# Nanobody substitutions against a Neisseriales helix-turn-helix protein

The target was a helix-turn-helix domain protein from Neisseriales, possibly a single domain of it.

Target sequence: MPKRNLLKLSPLPIEARFALEALGERITQARKERRLSQREVAEMLGISKTTYVSIEHGRDSAQIGHYARAVWLLDVPGTFLPVPEDDVLALEKGKP

Starting nanobody, numbered sequentially along the chain: EVQLVESGGGLVQAGGSLRLSCVASGIIIEVSPMAWYRQPPGNERDWVATILGESTNYADSVKGRFTVSRDNAKNTLYLQMNSLEPEDTATYYCWDIQRNIWGQGTLVTVSS

Here is the predicted structure of the unmutated complex.
Amino acid sequence: MPKRNLLKLSPLPIEARFALEALGERITQARKERRLSQREVAEMLGISKTTYVSIEHGRDSAQIGHYARAVWLLDVPGTFLPVPEDDVLALEKGKP
Amino acid sequence: EVQLVESGGGLVQAGGSLRLSCVASGIIIEVSPMAWYRQPPGNERDWVATILGESTNYADSVKGRFTVSRDNAKNTLYLQMNSLEPEDTATYYCWDIQRNIWGQGTLVTVSS
């Protein structure tokens, strides 16, 4: 197939899709443990409710940055975040 | 262990002002997403304000009257409440969102 097919990218393999859906479910659980509505979290994150709902459904079209903010805000276990507080302060203050 | 201790509540006349404090220990408040909530007597807990880094958001009912801020040297979160109305009567709580830890609350009573 021409390069165009590679640039379009295949649909996610099932395992990757499952991983995103599982992440979305962990985010959902963390929100519910805090008794927050989807609207409340979206407002806290400064994104639309529709965008936030797509994250909880594990949509591959949702930006990775929105996933990271949700994982960070809700302290979702077993993920690529959080960064220790001392390291965050060093990054913010040590270099302009 | 994380602790949040609110203070500054009391009785105030309508139109008056109060500043609530939330002293934190066991966390670095400068980098912690924090919120203020309130629970009016006999009612459910309502969101008041959130501070995430330099970004602040407020419930429509308090916009323009309430301001959230931090004093990082004192590891303290503040809620400045101006133009208070009887509807603002509630127990006010600070909340560490990430750790899901609440303070004990401070009662604000606004008399007409």

All structures and outcomes described here were computed, and none was measured experimentally.

## Design 1

What E30Q, T50V, L52W and R99G did, basically, was reduce predicted binding. The binder's E30 and R99 had formed salt bridges with target K93 and E85, while T50 and L52 lay against target M44, with L52 also reaching W72. The variant could not be placed reliably. Lost charge pairs or a crowding tryptophan might explain this, and the starting nanobody remained the parent sequence.

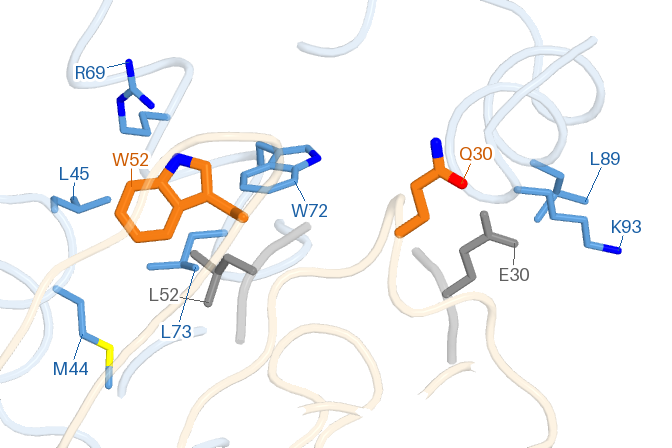
L52W and E30Q near target M44, W72, L89 and K93, with old side chains gray, new ones orange and target residues blue. Only one of the repeated predictions is pictured each time, with dashes for its possible hydrogen bonds; the text follows the consensus of the predictions, so the two can differ.

## Design 2

The L52I and Q98R variant was predicted to be a stronger binder than the parent sequence. In CDR2, I52 kept leucine's contacts with target M44 and W72. In CDR3, R98 preserved glutamine's backbone hydrogen bonds with target R34 and W72 and its packing against W72 and L73, then added a salt bridge to D75. That charge pair was the likeliest source of the gain, although neither substitution was tested alone. Both were carried forward.

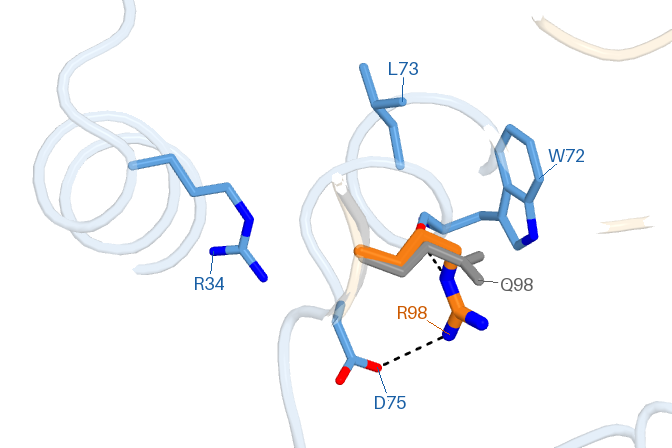
Q98R with target R34, W72, L73 and D75.

## Design 3

Together, I28L, E30L, T50N and N100T strongly disfavored modelled binding. In CDR1, I28 had contacted target E85 and L89, and E30 had paired with K93, which leucine cannot do. The binder's T50 had grazed target M44, and N100 had rested against R34. No dependable complex emerged to show which change mattered, and all were discarded.

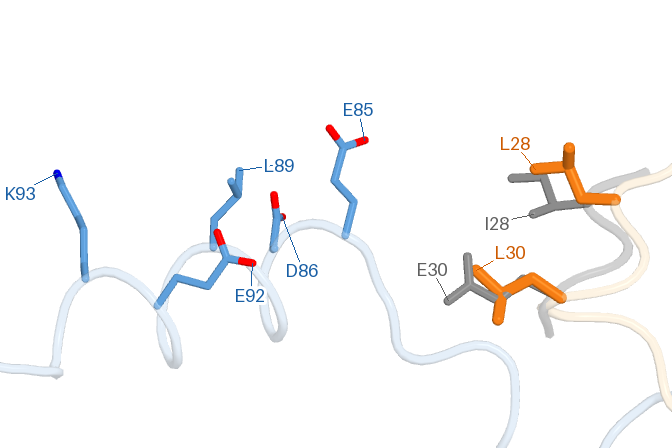
I28L and E30L near target E85, L89, E92 and K93.

## Design 4

With I28P, E30T, I97V and R98K introduced, we saw much looser predicted binding, and the parent sequence stood. Proline lacks a backbone NH, which may have jeopardized I28's backbone hydrogen bond to target E85, and threonine removed the charge facing K93. Valine shortened the side chain touching target M44 and L73, while lysine kept arginine's charge without its flat, multiply hydrogen-bonding tip. The binder's position was too uncertain to weigh these possibilities.

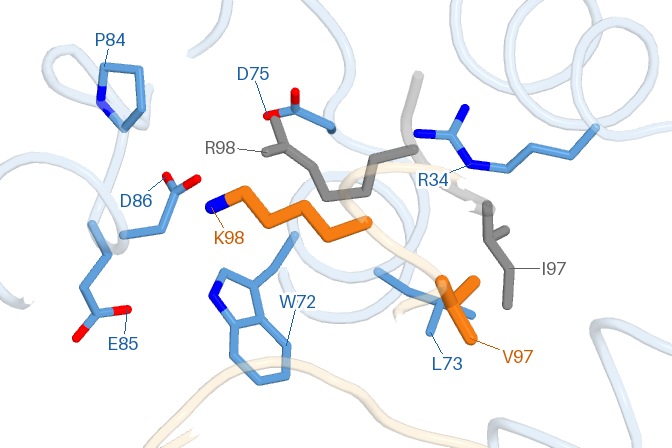
R98K and I97V near target R34, W72, L73 and D75.

## Design 5

What I27L, I28F, S32G and N57A did was sharply reduce expected binding. The binder's I27 and S32 had only brushed target E85, and N57 had brushed E43, whereas I28 sat against E85 and L89. A bulky ring there, or a glycine loosening CDR1, could have disturbed the fit, but the model offered no trustworthy arrangement to check. None was kept.

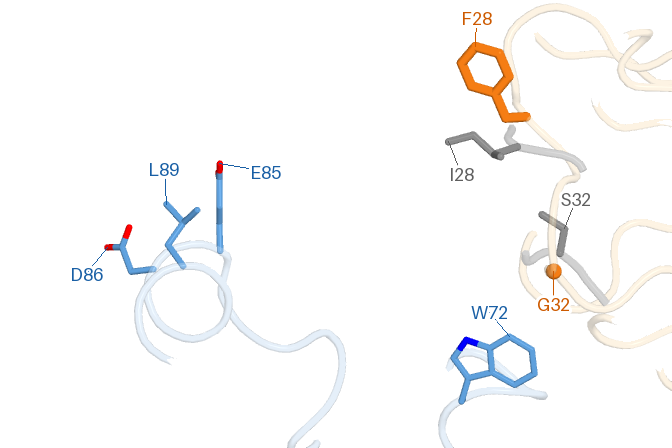
I28F and S32G near target W72, E85 and L89.

## Design 6

The I28F, V31L, R98K and N100S variant was a far weaker binder than the parent sequence in the prediction, and was dropped. It enlarged two CDR1 side chains lying against target E85 and L89, replaced the arginine paired with D75, and shortened the residue beside R34. The docking was again unresolved. Both I28F and R98K had now appeared in two unfavorable designs, but always with other substitutions.

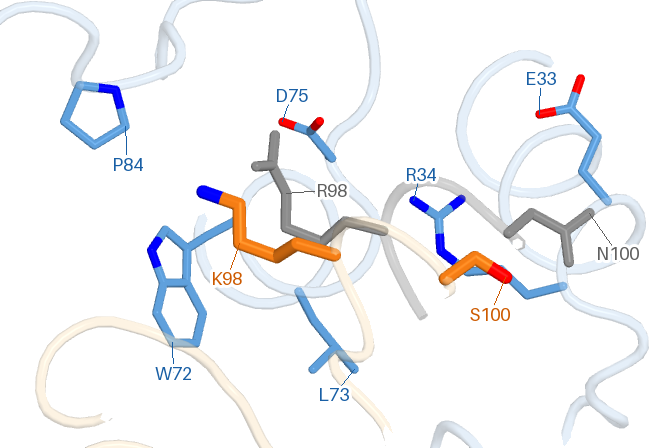
R98K and N100S near target E33, R34, W72 and D75.

## Design 7

In combination, S32P, P33A, T50F and W95Y favored predicted binding. Where threonine had hardly reached target M44, the binder's F50 pressed against both M44 and E43, and framework Y37 gained a hydrogen bond to target E40. Other contacts shrank: A33 kept target W72 but lost L73, and Y95 kept R34 but lost L36. P32 skimmed W72 instead of E85.

Better coverage of the greasy methionine plausibly outweighed those losses, though no substitution was isolated. All four entered the parent sequence.

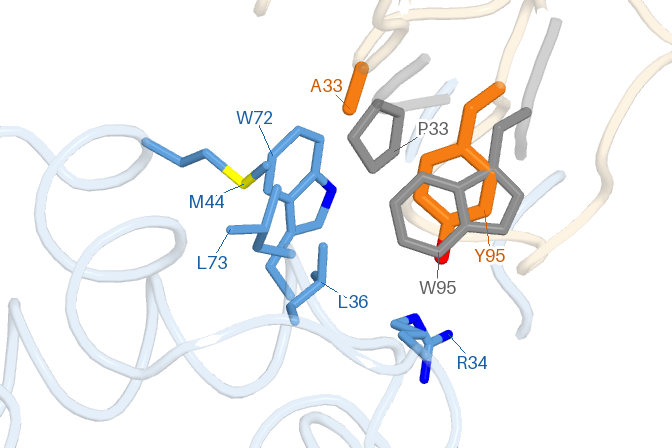
P33A and W95Y with target R34, L36, W72 and L73.

## Design 8

When E30R, I52Y, Y95Q and I97Y were introduced, modelled binding became much looser and no credible complex formed. The binder's E30 no longer had a steady partner, but I52 and I97 both touched target M44, as well as W72 and L73 respectively. Two tyrosines may have overfilled this hydrophobic patch, while glutamine removed the ring lying against target R34. The parent sequence was retained.

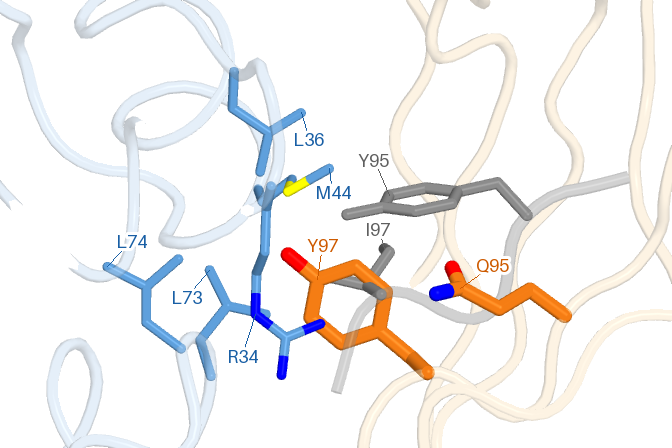
I97Y and Y95Q near target R34, L36, M44 and L73.

## Design 9

What Y95H and R98E did was greatly reduce predicted binding, so neither was adopted. Histidine offered target R34 a smaller ring, and glutamate put a negative charge where arginine had paired with target D75. Repulsion between the two acids was a reasonable inference, although the variant's own placement was unreliable.

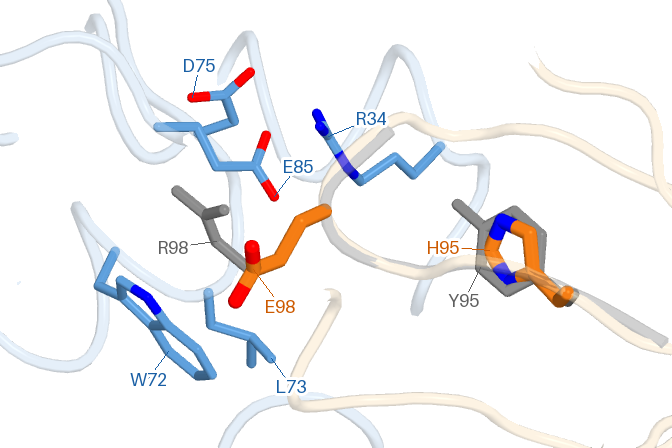
R98E and Y95H, laid onto the parent's pose, near target R34, W72 and D75.

## Design 10

The I29L, F50I, N57D and I97L variant was expected to bind far more weakly than the parent sequence, which stayed in place. The binder's I29 had no steady contact, but F50 had covered target E43 and M44, and I97 had touched M44 and L73. Reshaping both partners of M44 may have spoiled the packing, and D57 brought an acid near target E43. The model settled on no convincing pose.

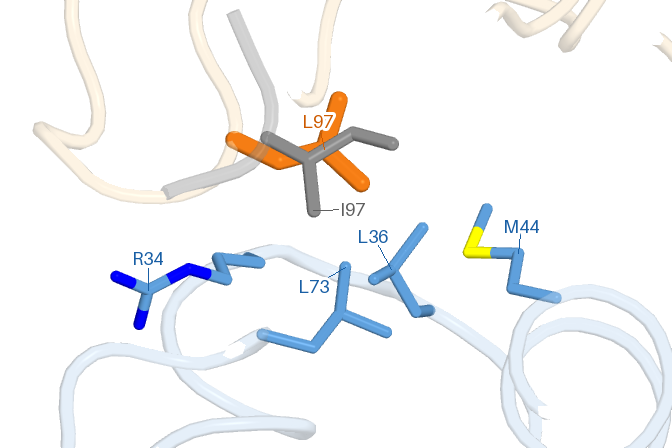
I97L near target R34, L36, M44 and L73.

## Design 11

P32W with R98H disfavored predicted binding. The binder's W32 only skimmed target W72, as proline had. H98 kept the backbone hydrogen bonds with target R34 and W72 and touched D75, but lost the salt bridge and the L73 contact. A shorter, mostly neutral histidine probably could not do both of arginine's jobs, and the pair was set aside.

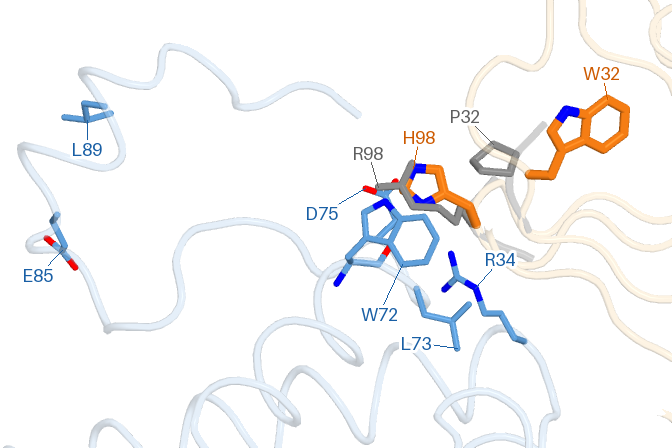
R98H and P32W with target R34, W72, L73 and D75.

## Design 12

On introducing I29F and I97L, we saw much looser computed binding. Neither residue at binder position 29 touched the target steadily, and L97 retained the backbone hydrogen bond to target R34 and the packing against M44 and L73. The contacts did not explain the drop, and the parent sequence was unchanged.

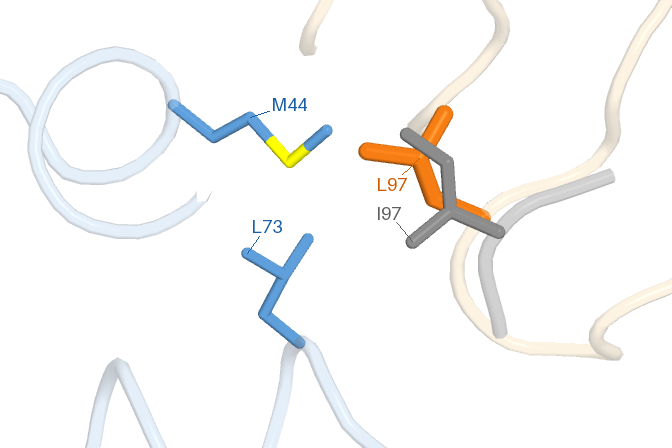
I97L with target M44 and L73.

## Design 13

What I52L and Y95W did, in restoring two starting residues, was reduce predicted binding. The binder's W95 regained target L36 alongside R34, but L52 lost M44 and held only W72, and the pose shifted. Recovering a contact with the larger ring was evidently not enough, and I52 and Y95 stayed.

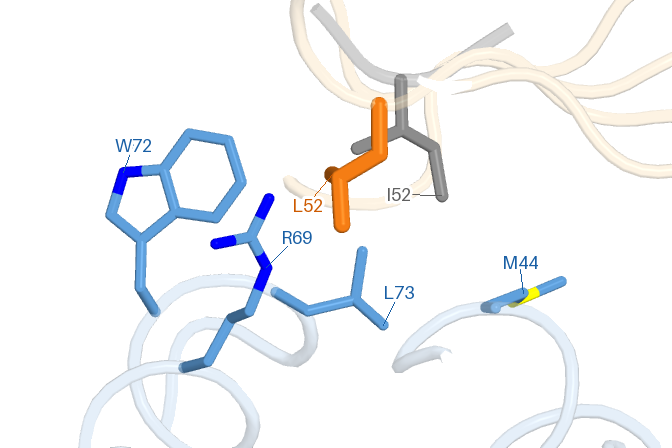
I52L with target M44, W72 and L73.

## Design 14

The I52L and R98Q variant was modelled as a weaker binder than the parent sequence. The binder's L52 again lost target M44, while Q98 kept its backbone hydrogen bonds and its packing against W72 and L73 but gave up the salt bridge to D75. This reversal of design 2 supported the I52 and R98 pair in a new background, and both were retained.

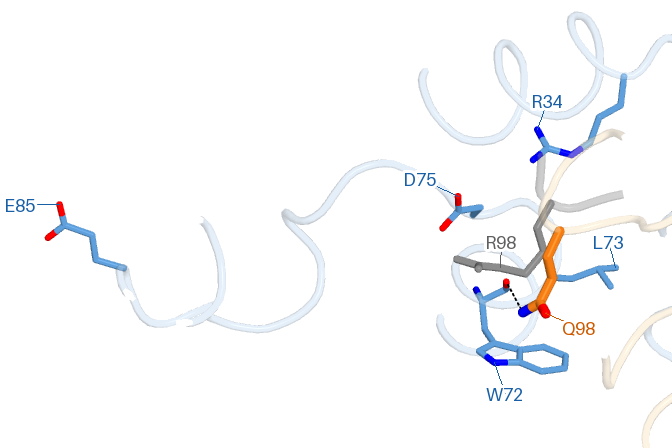
R98Q with target R34, W72, L73 and D75.

## Design 15

F50W and R98I together heavily disfavored expected binding and were not kept. Tryptophan enlarged the binder's ring against target E43 and M44, while isoleucine offered no charge to target D75. Either crowding or the missing salt bridge could have been responsible, since the complex could not be modelled with any certainty.

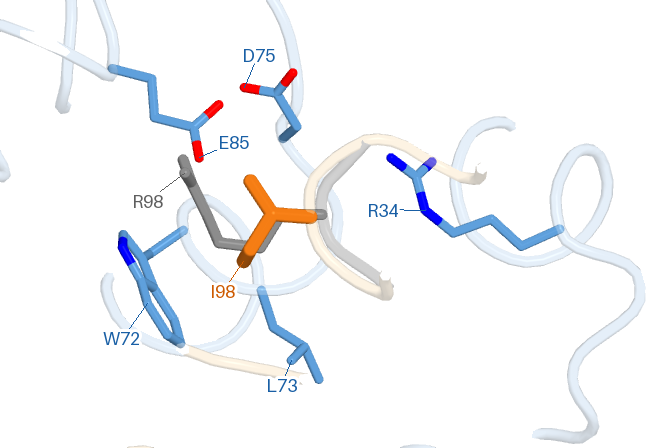
R98I, laid onto the parent's pose, near target R34, W72, L73 and D75.

## Design 16

With I52L and R98Y in place, predicted binding was far looser, and the binder found no reliable position. Leucine replaced the isoleucine touching target M44 and W72, and tyrosine could not form a salt bridge with D75. Design 14 had also carried I52L with a milder penalty, suggesting that a rigid ring suited position 98 less than flexible glutamine did. The parent sequence remained.

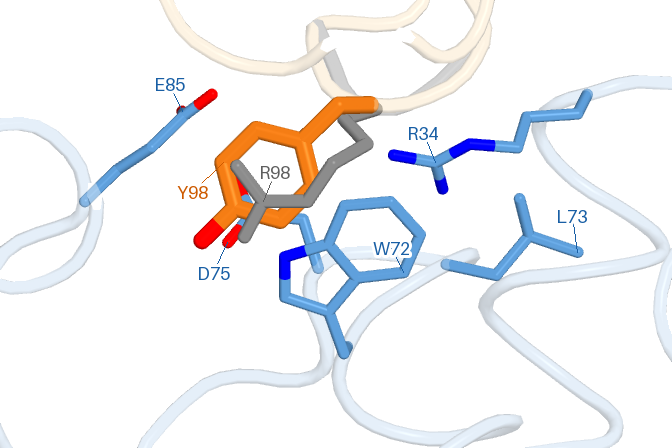
R98Y, laid onto the parent's pose, near target R34, W72, L73 and D75.

## Design 17

What M34I and G53M did was boost predicted binding. Binder position 34 made no steady target contact before or after. In CDR2, however, methionine reached target W72, which glycine had not. A flexible, nonpolar side chain suits an indole ring and probably helped, though an internal effect of I34 could not be excluded. Both were carried forward.

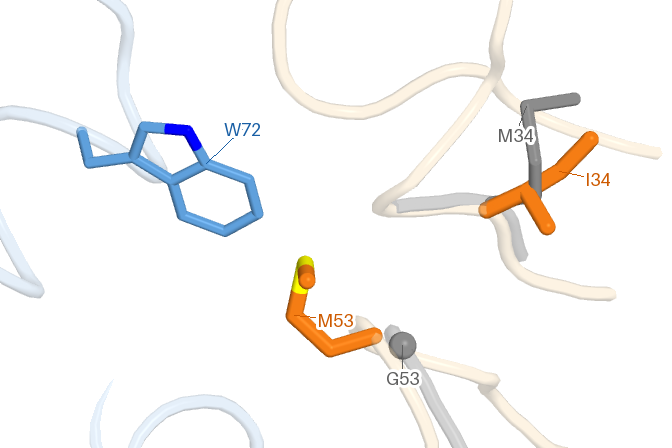
G53M and M34I with target W72.

## Design 18

The F50L and T56L variant was predicted to bind more strongly than the parent sequence, and replaced it. The binder's L50 kept target M44 but released E43, I52 lost M44, and position 56 remained without a steady contact. Meanwhile, framework Y37 settled against target E40 and M44, and framework D46 gained a salt bridge to target R39. The smaller leucine may have let the framework sit closer, although T56L could also have contributed.

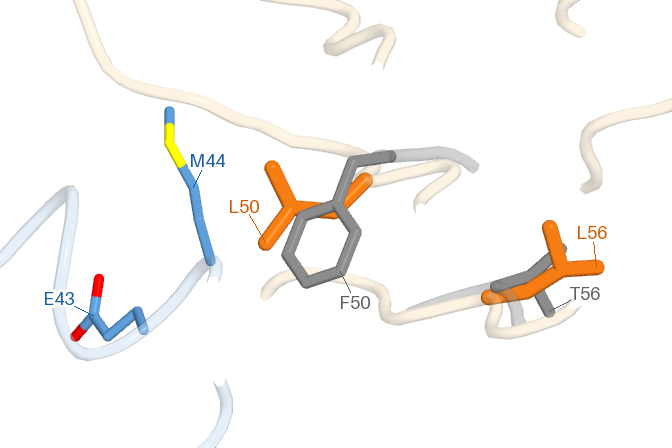
F50L and T56L near target E43 and M44, with the old binder laid onto the new pose.

## The final design and what the target wants

Design 18 was the best overall, with a confidently modelled interface and far better predicted binding than the start. It carried S32P, P33A, M34I, T50L, L52I, G53M, T56L, W95Y and Q98R.

Final sequence: EVQLVESGGGLVQAGGSLRLSCVASGIIIEVPAIAWYRQPPGNERDWVALIIMESLNYADSVKGRFTVSRDNAKNTLYLQMNSLEPEDTATYYCYDIRRNIWGQGTLVTVSS

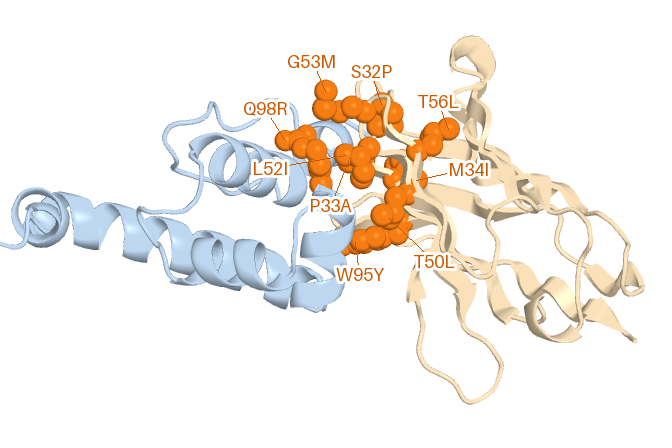
The whole final complex, with the target pale blue, the binder pale orange and side chains that differ from the start as orange spheres.

The predictions favored nonpolar coverage of target M44, W72 and L73. The binder's L50, I97 and Y37 met M44, I97 also reached L73, and V31, A33 and M53 lay against W72. Leucine or phenylalanine at position 50 and isoleucine at 52 appeared in the improved designs, as did tyrosine at 95, which ended beside target L36.

Around that patch, they favored matched polar partners. Binder R98 combined packing against W72 and L73 with a salt bridge to target D75, and both it and I97 made backbone hydrogen bonds with R34, against which N100 rested. In the framework, Y37 and W47 hydrogen-bonded to target E40 and E43, and D46 paired with R39 despite lying near the like-charged E40. The early contacts with target E85, L89 and K93 were absent from the final complex.

The predictions argued against replacing R98 or I97, even conservatively, and against large rings at 52 or tryptophan at 50. Because those substitutions always came with others, they remained cautions rather than isolated effects.